Client: My target is a DUF6894 family protein from an unclassified Rhizobium, possibly just one domain of it.

Target sequence: MLFFFNVRSDESFDADDEGIDLPSLEAARREATKSAREMVAELILYDQRIDGMQFEITDEKGNVLSTVPFRDVIKFD

Starting minibinder, 91 residues: MYKELVRIILRDIRDAGLHIFLNYYLRELFKNARSGDVSRVVDQIVRGIKRYGDVSDMYRKFREAEELARRNGDEDAARALEELIRKLEER

This is the structural model for those sequences.
């Protein structure tokens, strides 16, 4: 199934216009979670805010199937 | 017009993590290209690509995108891609 990984923040929206084929929504959520961790690491490295950043995982029609808030991929005590 | 540049770079990338990462950071690269200060985003892209392995294929894709940008008269995008290629070659 083709999934699109848009990035929404408090100030912006960055579309994924190409999408990528994955076997399930669960697989898409795993990849988005992994990517979100990497992107959070980049934000920290450059002293940047998360500012409500999240993935919006959509189908081809733009229906939001799931969201992955970047804040949720960080583990605290 | 950078949507087309992103599209030709992402074409045939099979790794979902690399696709997701590059889609975001290439857009950041081209957004920052007009100001001429792309150094941060270039470092982020190079670091990300090296995590996913084979950089030789990405070098070729960035070259193709640079050529397209120049044909389209988008000199800011072409210079950003040129800097990216240069940094990729440093290691």
């Amino acid at each position: 199934m083709l999934f699109f990984f848009n990035v929404r923040s408090d100030e912006s929206f960055d579309a994924d216009d190409e999408g990528i084929d994955l076997p399930s929504l669960e697989a898409a959520r795993r990849e988005a979670t992994k990517s979100a961790r990497e992107m959070v690491a980049e934000l920290i490295l450059y002293d940047q805010r998360i500012d409500g950043m999240q993935f919006e995982i959509t189908d081809e029609k733009g229906n939001v199937l799931s969201t992955v808030p970047f804040r949720d991929v960080i583990k605290f005590d | 017009m950078y949507k087309e540049l992103v599209r030709i770079i992402l074409r045939d990338i099979r790794d979902a993590g690399l696709h997701i990462f590059l889609n975001y950071y290439l857009r950041e690269l081209f957004k920052n290209a007009r100001s001429g200060d792309v150094s941060r985003v270039v470092d982020q892209i190079v670091r990300g690509i090296k995590r996913y392995g084979d950089v030789s294929d990405m070098y070729r894709k960035f070259r193709e995108a640079e050529e397209l940008a120049r044909r389209n008269g988008d000199e800011d995008a072409a210079r950003a891609l040129e800097e990216l290629i240069r940094k990729l070659e440093e290691r």

Where is the site?

Consultant: It spans a helix, strands and loops of the target. Hydrophobic Phe5, Val7, Met39 and Phe55 lie among acidic Asp14, Asp16, Asp17, Glu18, Glu31, Glu38 and Glu42. All structures and outcomes here are a model's predictions, not laboratory measurements.

Client: The first trial changes binder Val6 to Arg, Ala16 to Pro and Asn23 to Ser. Val6 has no steady contact, Ala16 touches target Ile20, Leu22 and Glu31, and Asn23 hydrogen-bonds to target Ala15's backbone. Does this variant lose affinity?

Consultant: No, predicted affinity is preserved, and the start remains the running best. Arg6 forms salt bridges with target Asp17 and Glu18, but Ser23 loses the backbone bond and Pro16 leaves target Ile20, so gains and losses may cancel.

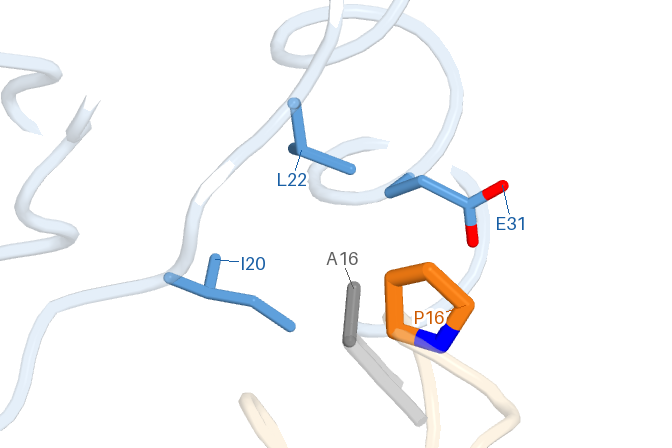
Ala16 to Pro beside target Ile20, Leu22 and Glu31, with the old side chain gray, the new orange and target residues blue. Only one of the repeated predictions is pictured each time, with dashes for its possible hydrogen bonds; a bond that most other predictions lack is treated as absent in the text.

Client: Binder Arg14 grazes target Ile20, and Tyr25 rests on target Met39 and Glu42. With Arg14 to Met, Ala16 to Leu and Tyr25 to Phe, would binding get stronger?

Consultant: No, it is predicted to weaken greatly. Met14 makes no steady contact, while Leu16 and Phe25 keep the same partners. Binder His19 and Gln44 lose hydrogen bonds, but the contacts identify no culprit.

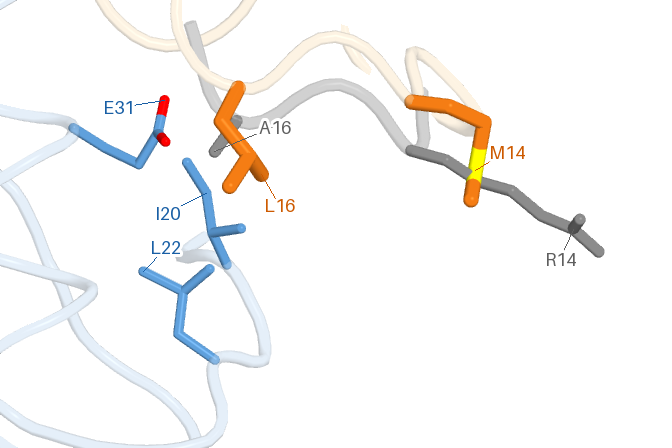
Ala16 to Leu and Arg14 to Met, with target Ile20, Leu22 and Glu31.

Client: Binder Ile20 sits against target Phe5, Glu31, Ser35 and Phe55; Gln44 contacts target Glu42 and Tyr46. What consequence do Ala16 to Ser, Ile20 to Leu and Gln44 to His have?

Consultant: Predicted binding becomes much weaker. His44 keeps its partners, but Ser16 retains only target Glu31, and Leu20 loses Glu31 and Phe55. Poorer hydrophobic packing may contribute.

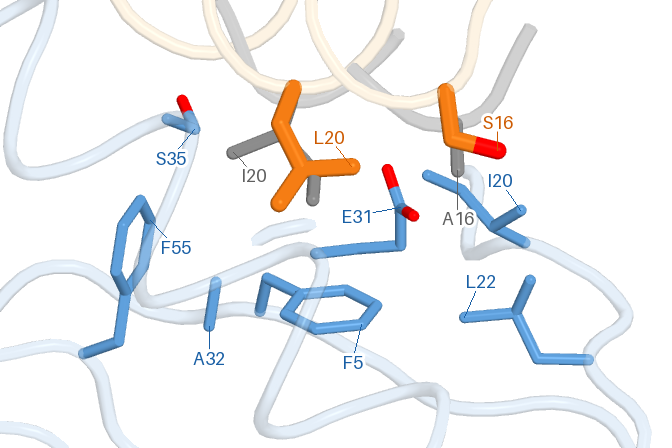
Ile20 to Leu and Ala16 to Ser, with target Phe5, Ile20, Leu22 and Phe55.

Client: Binder Arg40 touches target Tyr46, Arg47 bonds with Glu42 and Tyr46, and Arg51 grazes Glu38 and Glu42. Are Arg40 to His, Arg47 to Pro and Arg51 to Ile deleterious?

Consultant: Yes, deleterious in the prediction. All three largely disengage. Removing positive charge near the target's glutamates probably hurts, and proline may distort the binder's third helix.

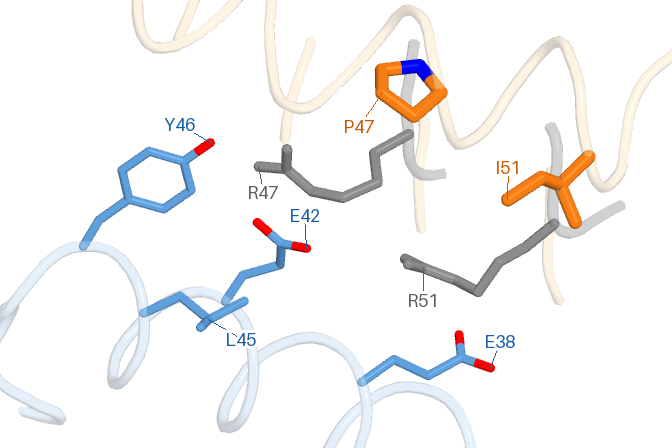
Arg47 to Pro and Arg51 to Ile, with target Glu38, Glu42 and Tyr46.

Client: Binder Gly17 only brushes target Glu31 and Ser35. Does combining Val6 to Arg, Gly17 to Ala and Asn23 to Ser lose affinity?

Consultant: No, it gains predicted affinity, and all three mutations enter the running best. Ala17 nestles against target Lys34 and Ser35, with backbone hydrogen bonds to Glu31 and Ser35. Arg6 pairs with Asp17 and Glu18, and Ser23 bonds to Glu18. Comparison with the first trial points toward helix-favoring Ala17, though Pro16 is also absent here.

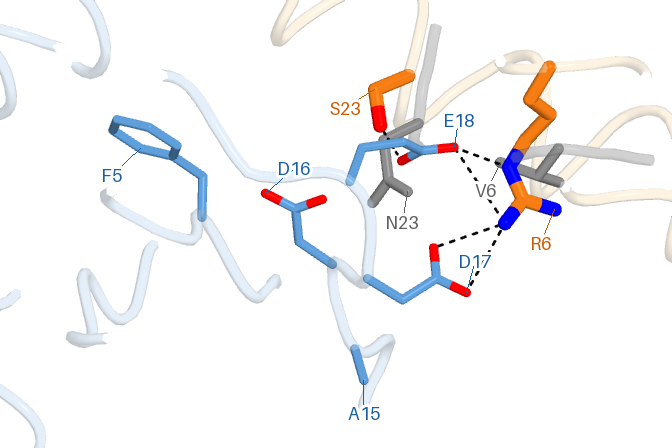
Asn23 to Ser and Val6 to Arg, with target Ala15, Asp16, Asp17 and Glu18.

Client: Binder Ala16 now touches just target Glu31, Asp43 grazes Tyr46, and Tyr52 hydrogen-bonds to Glu38. Would Ala16 to Leu, Asp43 to His and Tyr52 to Asp strengthen binding?

Consultant: No, expected binding weakens sharply. The model cannot place this binder reliably, so no contacts explain why.

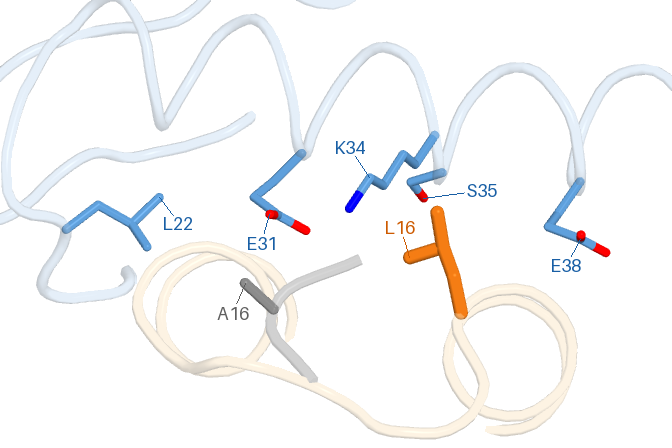
Ala16 to Leu, with the variant overlaid on the earlier pose near target Leu22, Glu31 and Lys34.

Client: What follows from Ala16 to Pro, Arg40 to Ile and Met58 to Phe? Binder Ala16 meets target Glu31, Arg40 meets Tyr46, and Met58 has no steady partner.

Consultant: Predicted binding becomes stronger, and all three join the running best. Pro16 adds target Leu22, Ile40 keeps Tyr46, and Phe58 makes no steady contact. Proline may suit the start of the binder's second helix, but credit cannot be separated.

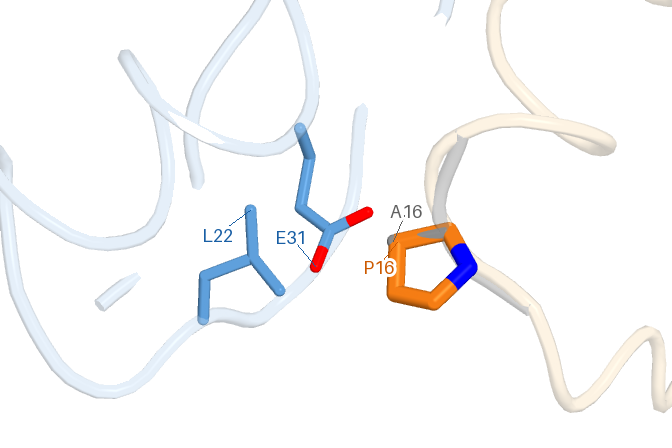
Ala16 to Pro, with target Leu22 and Glu31.

Client: Binder Arg27 forms salt bridges with target Asp14, Asp16 and Glu18. Ile40 touches Tyr46, and Arg47 holds Glu42 and Tyr46. Are Arg27 to Lys, Ile40 to Leu and Arg47 to Phe deleterious?

Consultant: Yes, they are predicted to be. Lys27 loses target Asp16 and Glu18, Leu40 keeps Tyr46, and Phe47 trades polar bonds for packing against Glu42 and Leu45. Arginine's broad charged tip probably spans clustered acids better than lysine's.

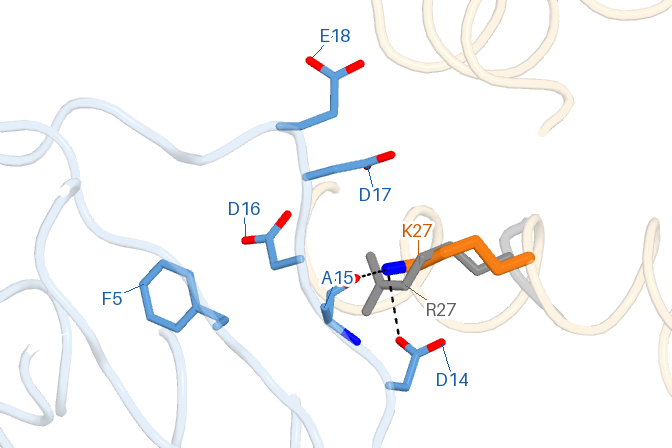
Arg27 to Lys, with target Asp14, Asp16 and Glu18.

Client: Binder Lys3 touches target Asp17, Arg6 pairs with Asp17 and Glu18, and Ala17 lies against Lys34 and Ser35. Do Lys3 to Asn, Arg6 to Tyr and Ala17 to Lys cost affinity?

Consultant: Yes, much predicted affinity is lost, and the pose changes. Asn3 and Tyr6 disengage, while Lys17 moves to target Asp14. Lysine is plausibly too large for alanine's niche.

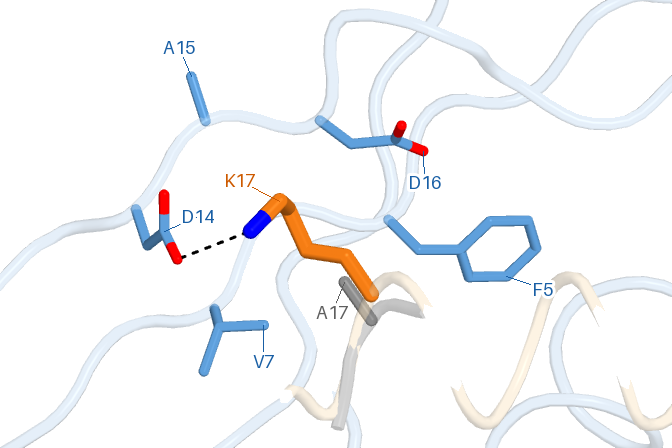
Ala17 to Lys, with the old binder overlaid on the new pose near target Asp14, Ala15 and Asp16.

Client: Binder Pro16 touches target Leu22 and Glu31; Glu83 and Ile85 lack steady contacts. Would Pro16 to Gly, Glu83 to Gln and Ile85 to Met strengthen binding?

Consultant: No, modelled binding stays about the same, so the running best stands. Gly16 only skims the target and the others remain uninvolved, suggesting proline is dispensable.

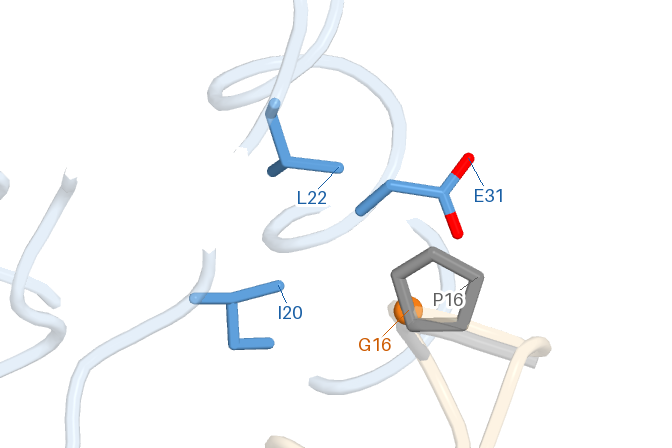
Pro16 to Gly, with target Ile20, Leu22 and Glu31.

Client: Binder Tyr24 covers target Val7, Asp14 and Met39, Tyr25 covers Met39 and Glu42, and Arg51 now pairs with Glu38. What do Tyr24 to His, Tyr25 to Gln and Arg51 to Met do?

Consultant: Predicted binding becomes weaker. His24 keeps its partners and hydrogen-bonds to target Asp14, but Gln25 disengages and Met51 cannot form the salt bridge. Those losses probably outweigh the new bond.

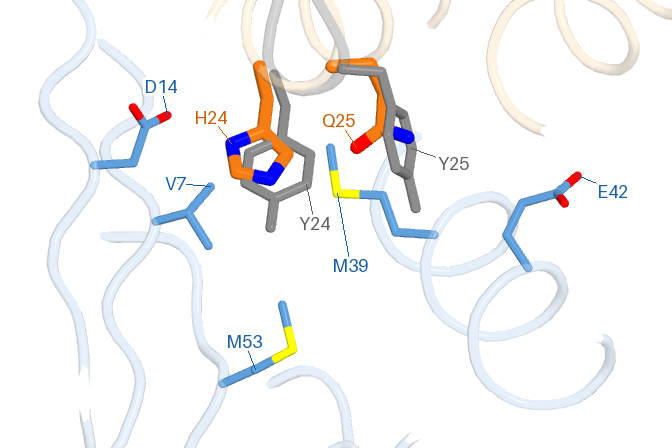
Tyr24 to His and Tyr25 to Gln, with target Val7, Asp14, Met39 and Glu42.

Client: Are Tyr24 to Trp, Tyr52 to Asp and Asn72 to Glu deleterious? Binder Tyr24 has those same partners, Tyr52 bonds to target Glu38, and Asn72 has no steady contact.

Consultant: No, they are predicted neutral and are not kept. Trp24 preserves the packing, and Glu72 stays uninvolved. Asp52 puts negative charge beside target Glu38, apparently tolerably, perhaps because binder Arg51 is close.

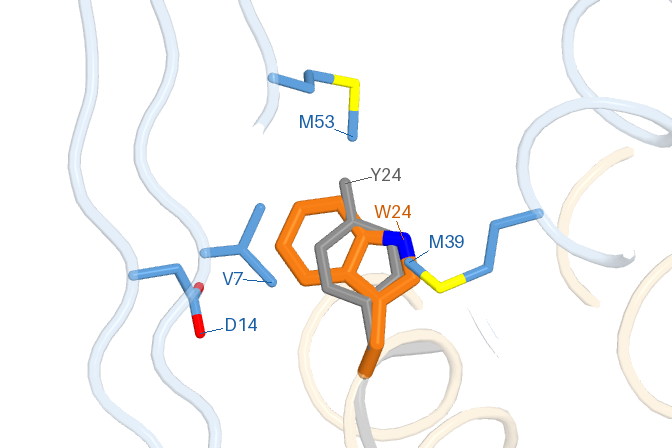
Tyr24 to Trp, with target Val7, Asp14 and Met39.

Client: Binder Lys3 touches target Asp17, Asp15 lies near like-charged Glu31, and Ala17 meets Lys34 and Ser35. Do Lys3 to Arg, Asp15 to Glu and Ala17 to Gln lose affinity?

Consultant: Yes, predicted affinity falls steeply, in a different pose. Arg3 disengages, Glu15 brushes target Met39, and Gln17 relocates to Val7, Asp14 and Asp16. Again, binder position 17 seems to need something small.

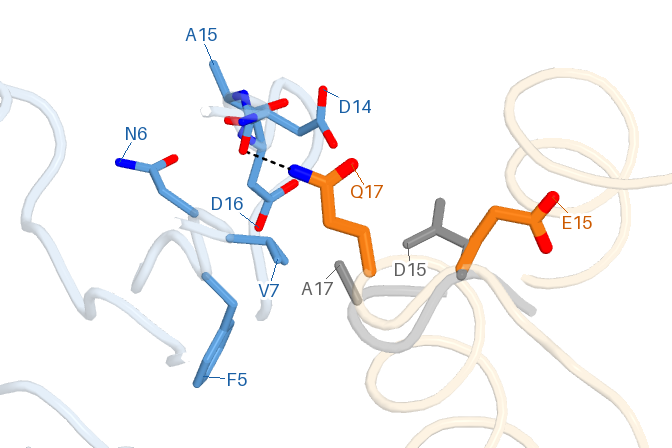
Ala17 to Gln and Asp15 to Glu, with the old binder overlaid on the new pose near target Val7, Asp14 and Asp16.

Client: Binder Arg6 holds target Asp17 and Glu18, Ile20 reaches Phe5, Ser35 and Phe55, and Tyr52 bonds to Glu38. Would Arg6 to Met, Ile20 to Ala and Tyr52 to Phe strengthen binding?

Consultant: No, predicted binding barely changes, and the running best stays. Ala20 still reaches target Phe5 and Phe55, and Phe52 still touches Glu38. Met6 loses the salt bridges, but binder Arg7 pairs with Glu18, possibly compensating.

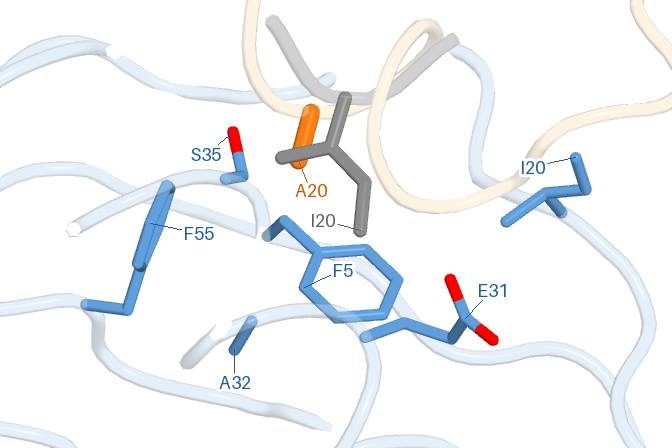
Ile20 to Ala, with target Phe5, Ser35 and Phe55.

Client: Binder Asp15 is near target Glu31, His19 touches target Ile20, and Tyr24 covers Val7 and Met39. What consequence do Asp15 to Lys, His19 to Leu and Tyr24 to Ile have?

Consultant: Computed binding becomes far weaker. None keeps a steady contact, and binder Ser23 and Arg27 lose target Glu18. Losing the ring at 24 may contribute.

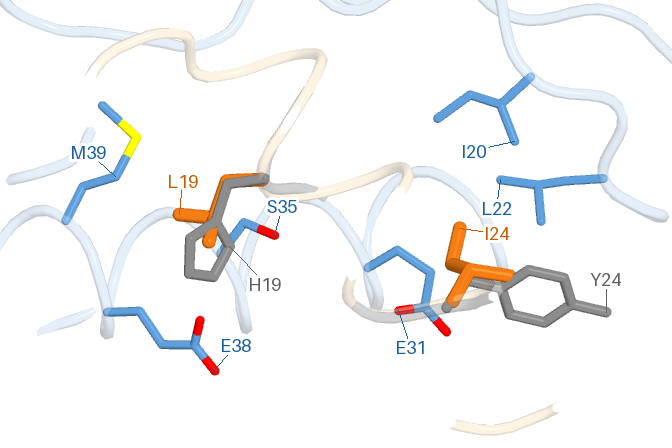
Tyr24 to Ile and His19 to Leu, with the old binder overlaid on the new pose near target Ile20, Glu31 and Met39.

Client: Binder Phe21 lies against target Glu38, Met39 and Glu42, Tyr24 against Val7 and Met39, and Arg27 among Asp14, Asp16 and Glu18. Are Phe21 to Tyr, Tyr24 to Ile and Arg27 to Ser deleterious?

Consultant: Yes, severely, in the prediction. Tyr21 keeps its contacts, Ile24 exchanges target Asp14 for Phe55, and short, uncharged Ser27 only grazes Asp14. The vanished salt bridges are a likely cause, alongside the missing ring.

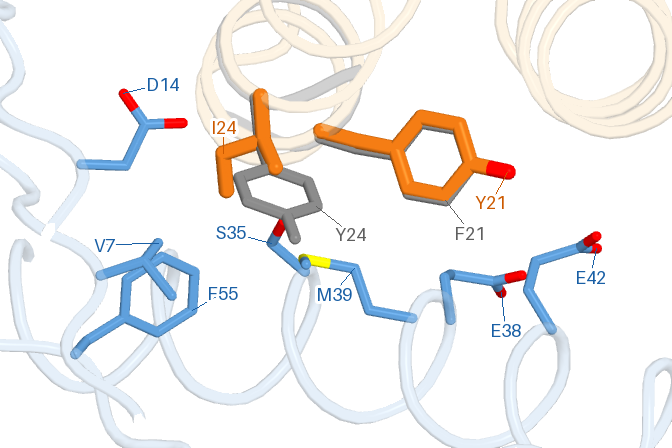
Phe21 to Tyr and Tyr24 to Ile, with target Val7, Glu38, Met39 and Phe55.

Client: Binder Pro16 touches target Leu22 and Glu31, while Phe21 and Tyr24 share Met39. Do Pro16 to Leu, Phe21 to Leu and Tyr24 to Asn lose affinity?

Consultant: Yes, predicted affinity is lost. Leu16 keeps its partners, Leu21 loses target Glu42, and Asn24 hydrogen-bonds to Asp14. Smaller side chains probably cover the surface around Met39 less well.

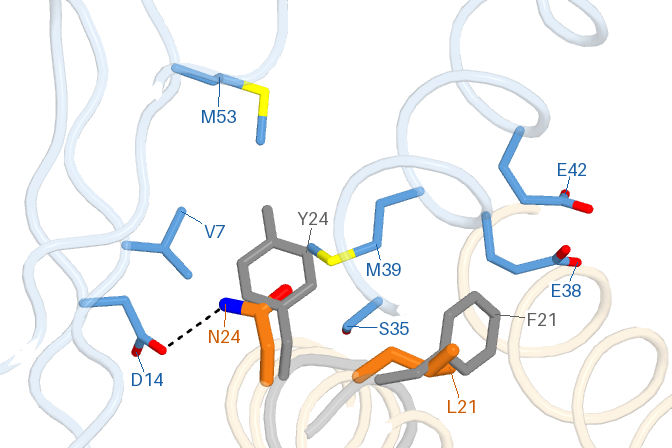
Phe21 to Leu and Tyr24 to Asn, with target Val7, Asp14, Met39 and Glu42.

Client: Binder Arg6 pairs with target Asp17 and Glu18, Tyr25 rests on Met39 and Glu42, and Arg51 pairs with Glu38. Would Arg6 to Asn, Tyr25 to Met and Arg51 to His strengthen binding?

Consultant: No, it is expected to weaken greatly. Asn6 and Met25 disengage, and His51 touches target Glu38 without a salt bridge. Losing charge pairing and aromatic packing together may explain it.

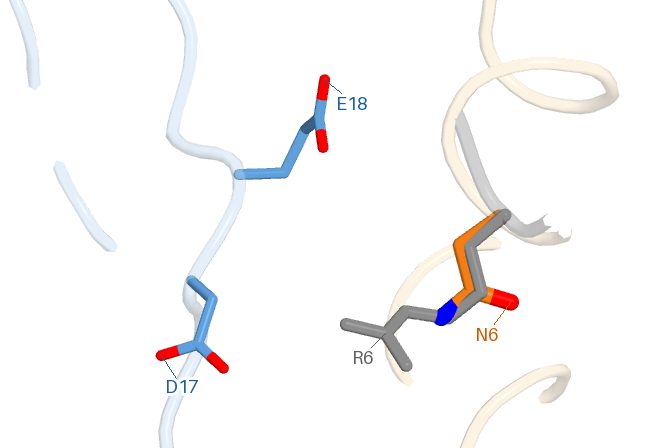
Arg6 to Asn, with target Asp17 and Glu18.

Client: Binder Tyr25 touches target Met39 and Glu42, Glu28 sits near like-charged Asp14, and Gln44 touches Glu42 and Tyr46. What do Tyr25 to His, Glu28 to Leu and Gln44 to Phe change?

Consultant: Predicted binding is essentially unchanged, so they are not kept. His25 retains target Met39, Phe44 keeps its partners, and Leu28 removes the repulsion. Binder Arg47 switches from Glu42 to Glu38, so gains and losses may balance.

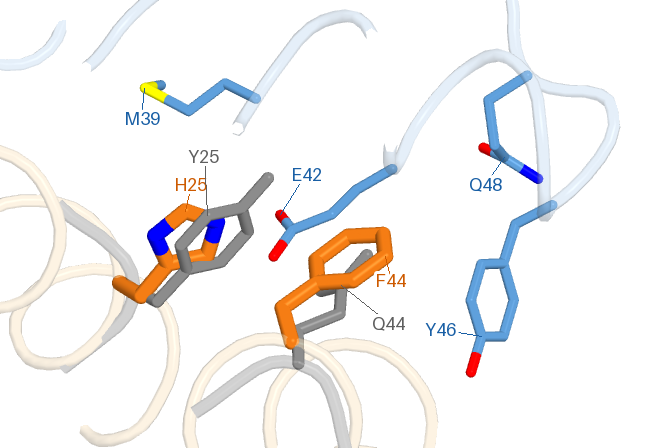
Gln44 to Phe and Tyr25 to His, with target Met39, Glu42 and Tyr46.

Client: Which design is best overall?

Consultant: The one carrying Val6 to Arg, Ala16 to Pro, Gly17 to Ala, Asn23 to Ser, Arg40 to Ile and Met58 to Phe. It is predicted to bind better than the start, with a confidently modelled interface.

Final sequence: MYKELRRIILRDIRDPALHIFLSYYLRELFKNARSGDVSIVVDQIVRGIKRYGDVSDFYRKFREAEELARRNGDEDAARALEELIRKLEER

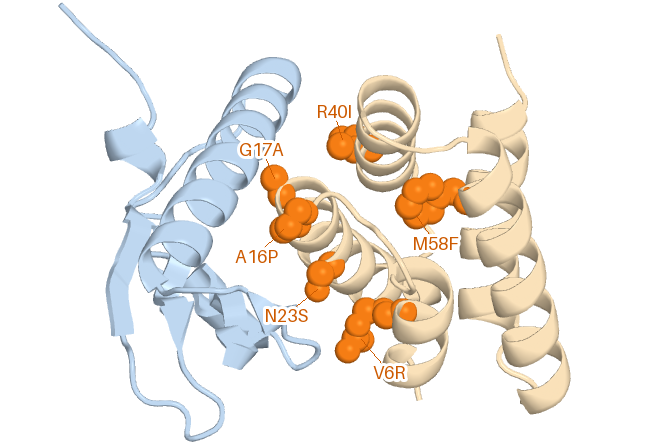
The final complex, target pale blue and binder pale orange, with side chains that differ from the start as orange spheres.

Client: What does this target want from a binder?

Consultant: Mutations come in groups, so individual preferences are inferences. The predictions favor a helix with small Ala17 against target Lys34 and Ser35, Ile or Ala at 20 facing Phe5 and Phe55, and aromatic rings at 21, 24 and 25 around Met39, with Tyr or Trp at 24.

Around that core, they favor binder arginines facing the target's acids: Arg27 at Asp14, Asp16 and Glu18, Arg47 and Arg51 at Glu42 and Glu38, and Arg6 or Arg7 at Glu18. Binder position 52 appears tolerant, and 16 accepts Pro or Gly. The predictions disfavor long side chains at 17, leucine at 16, losing the ring at 24, and stripping positive charge from the rim.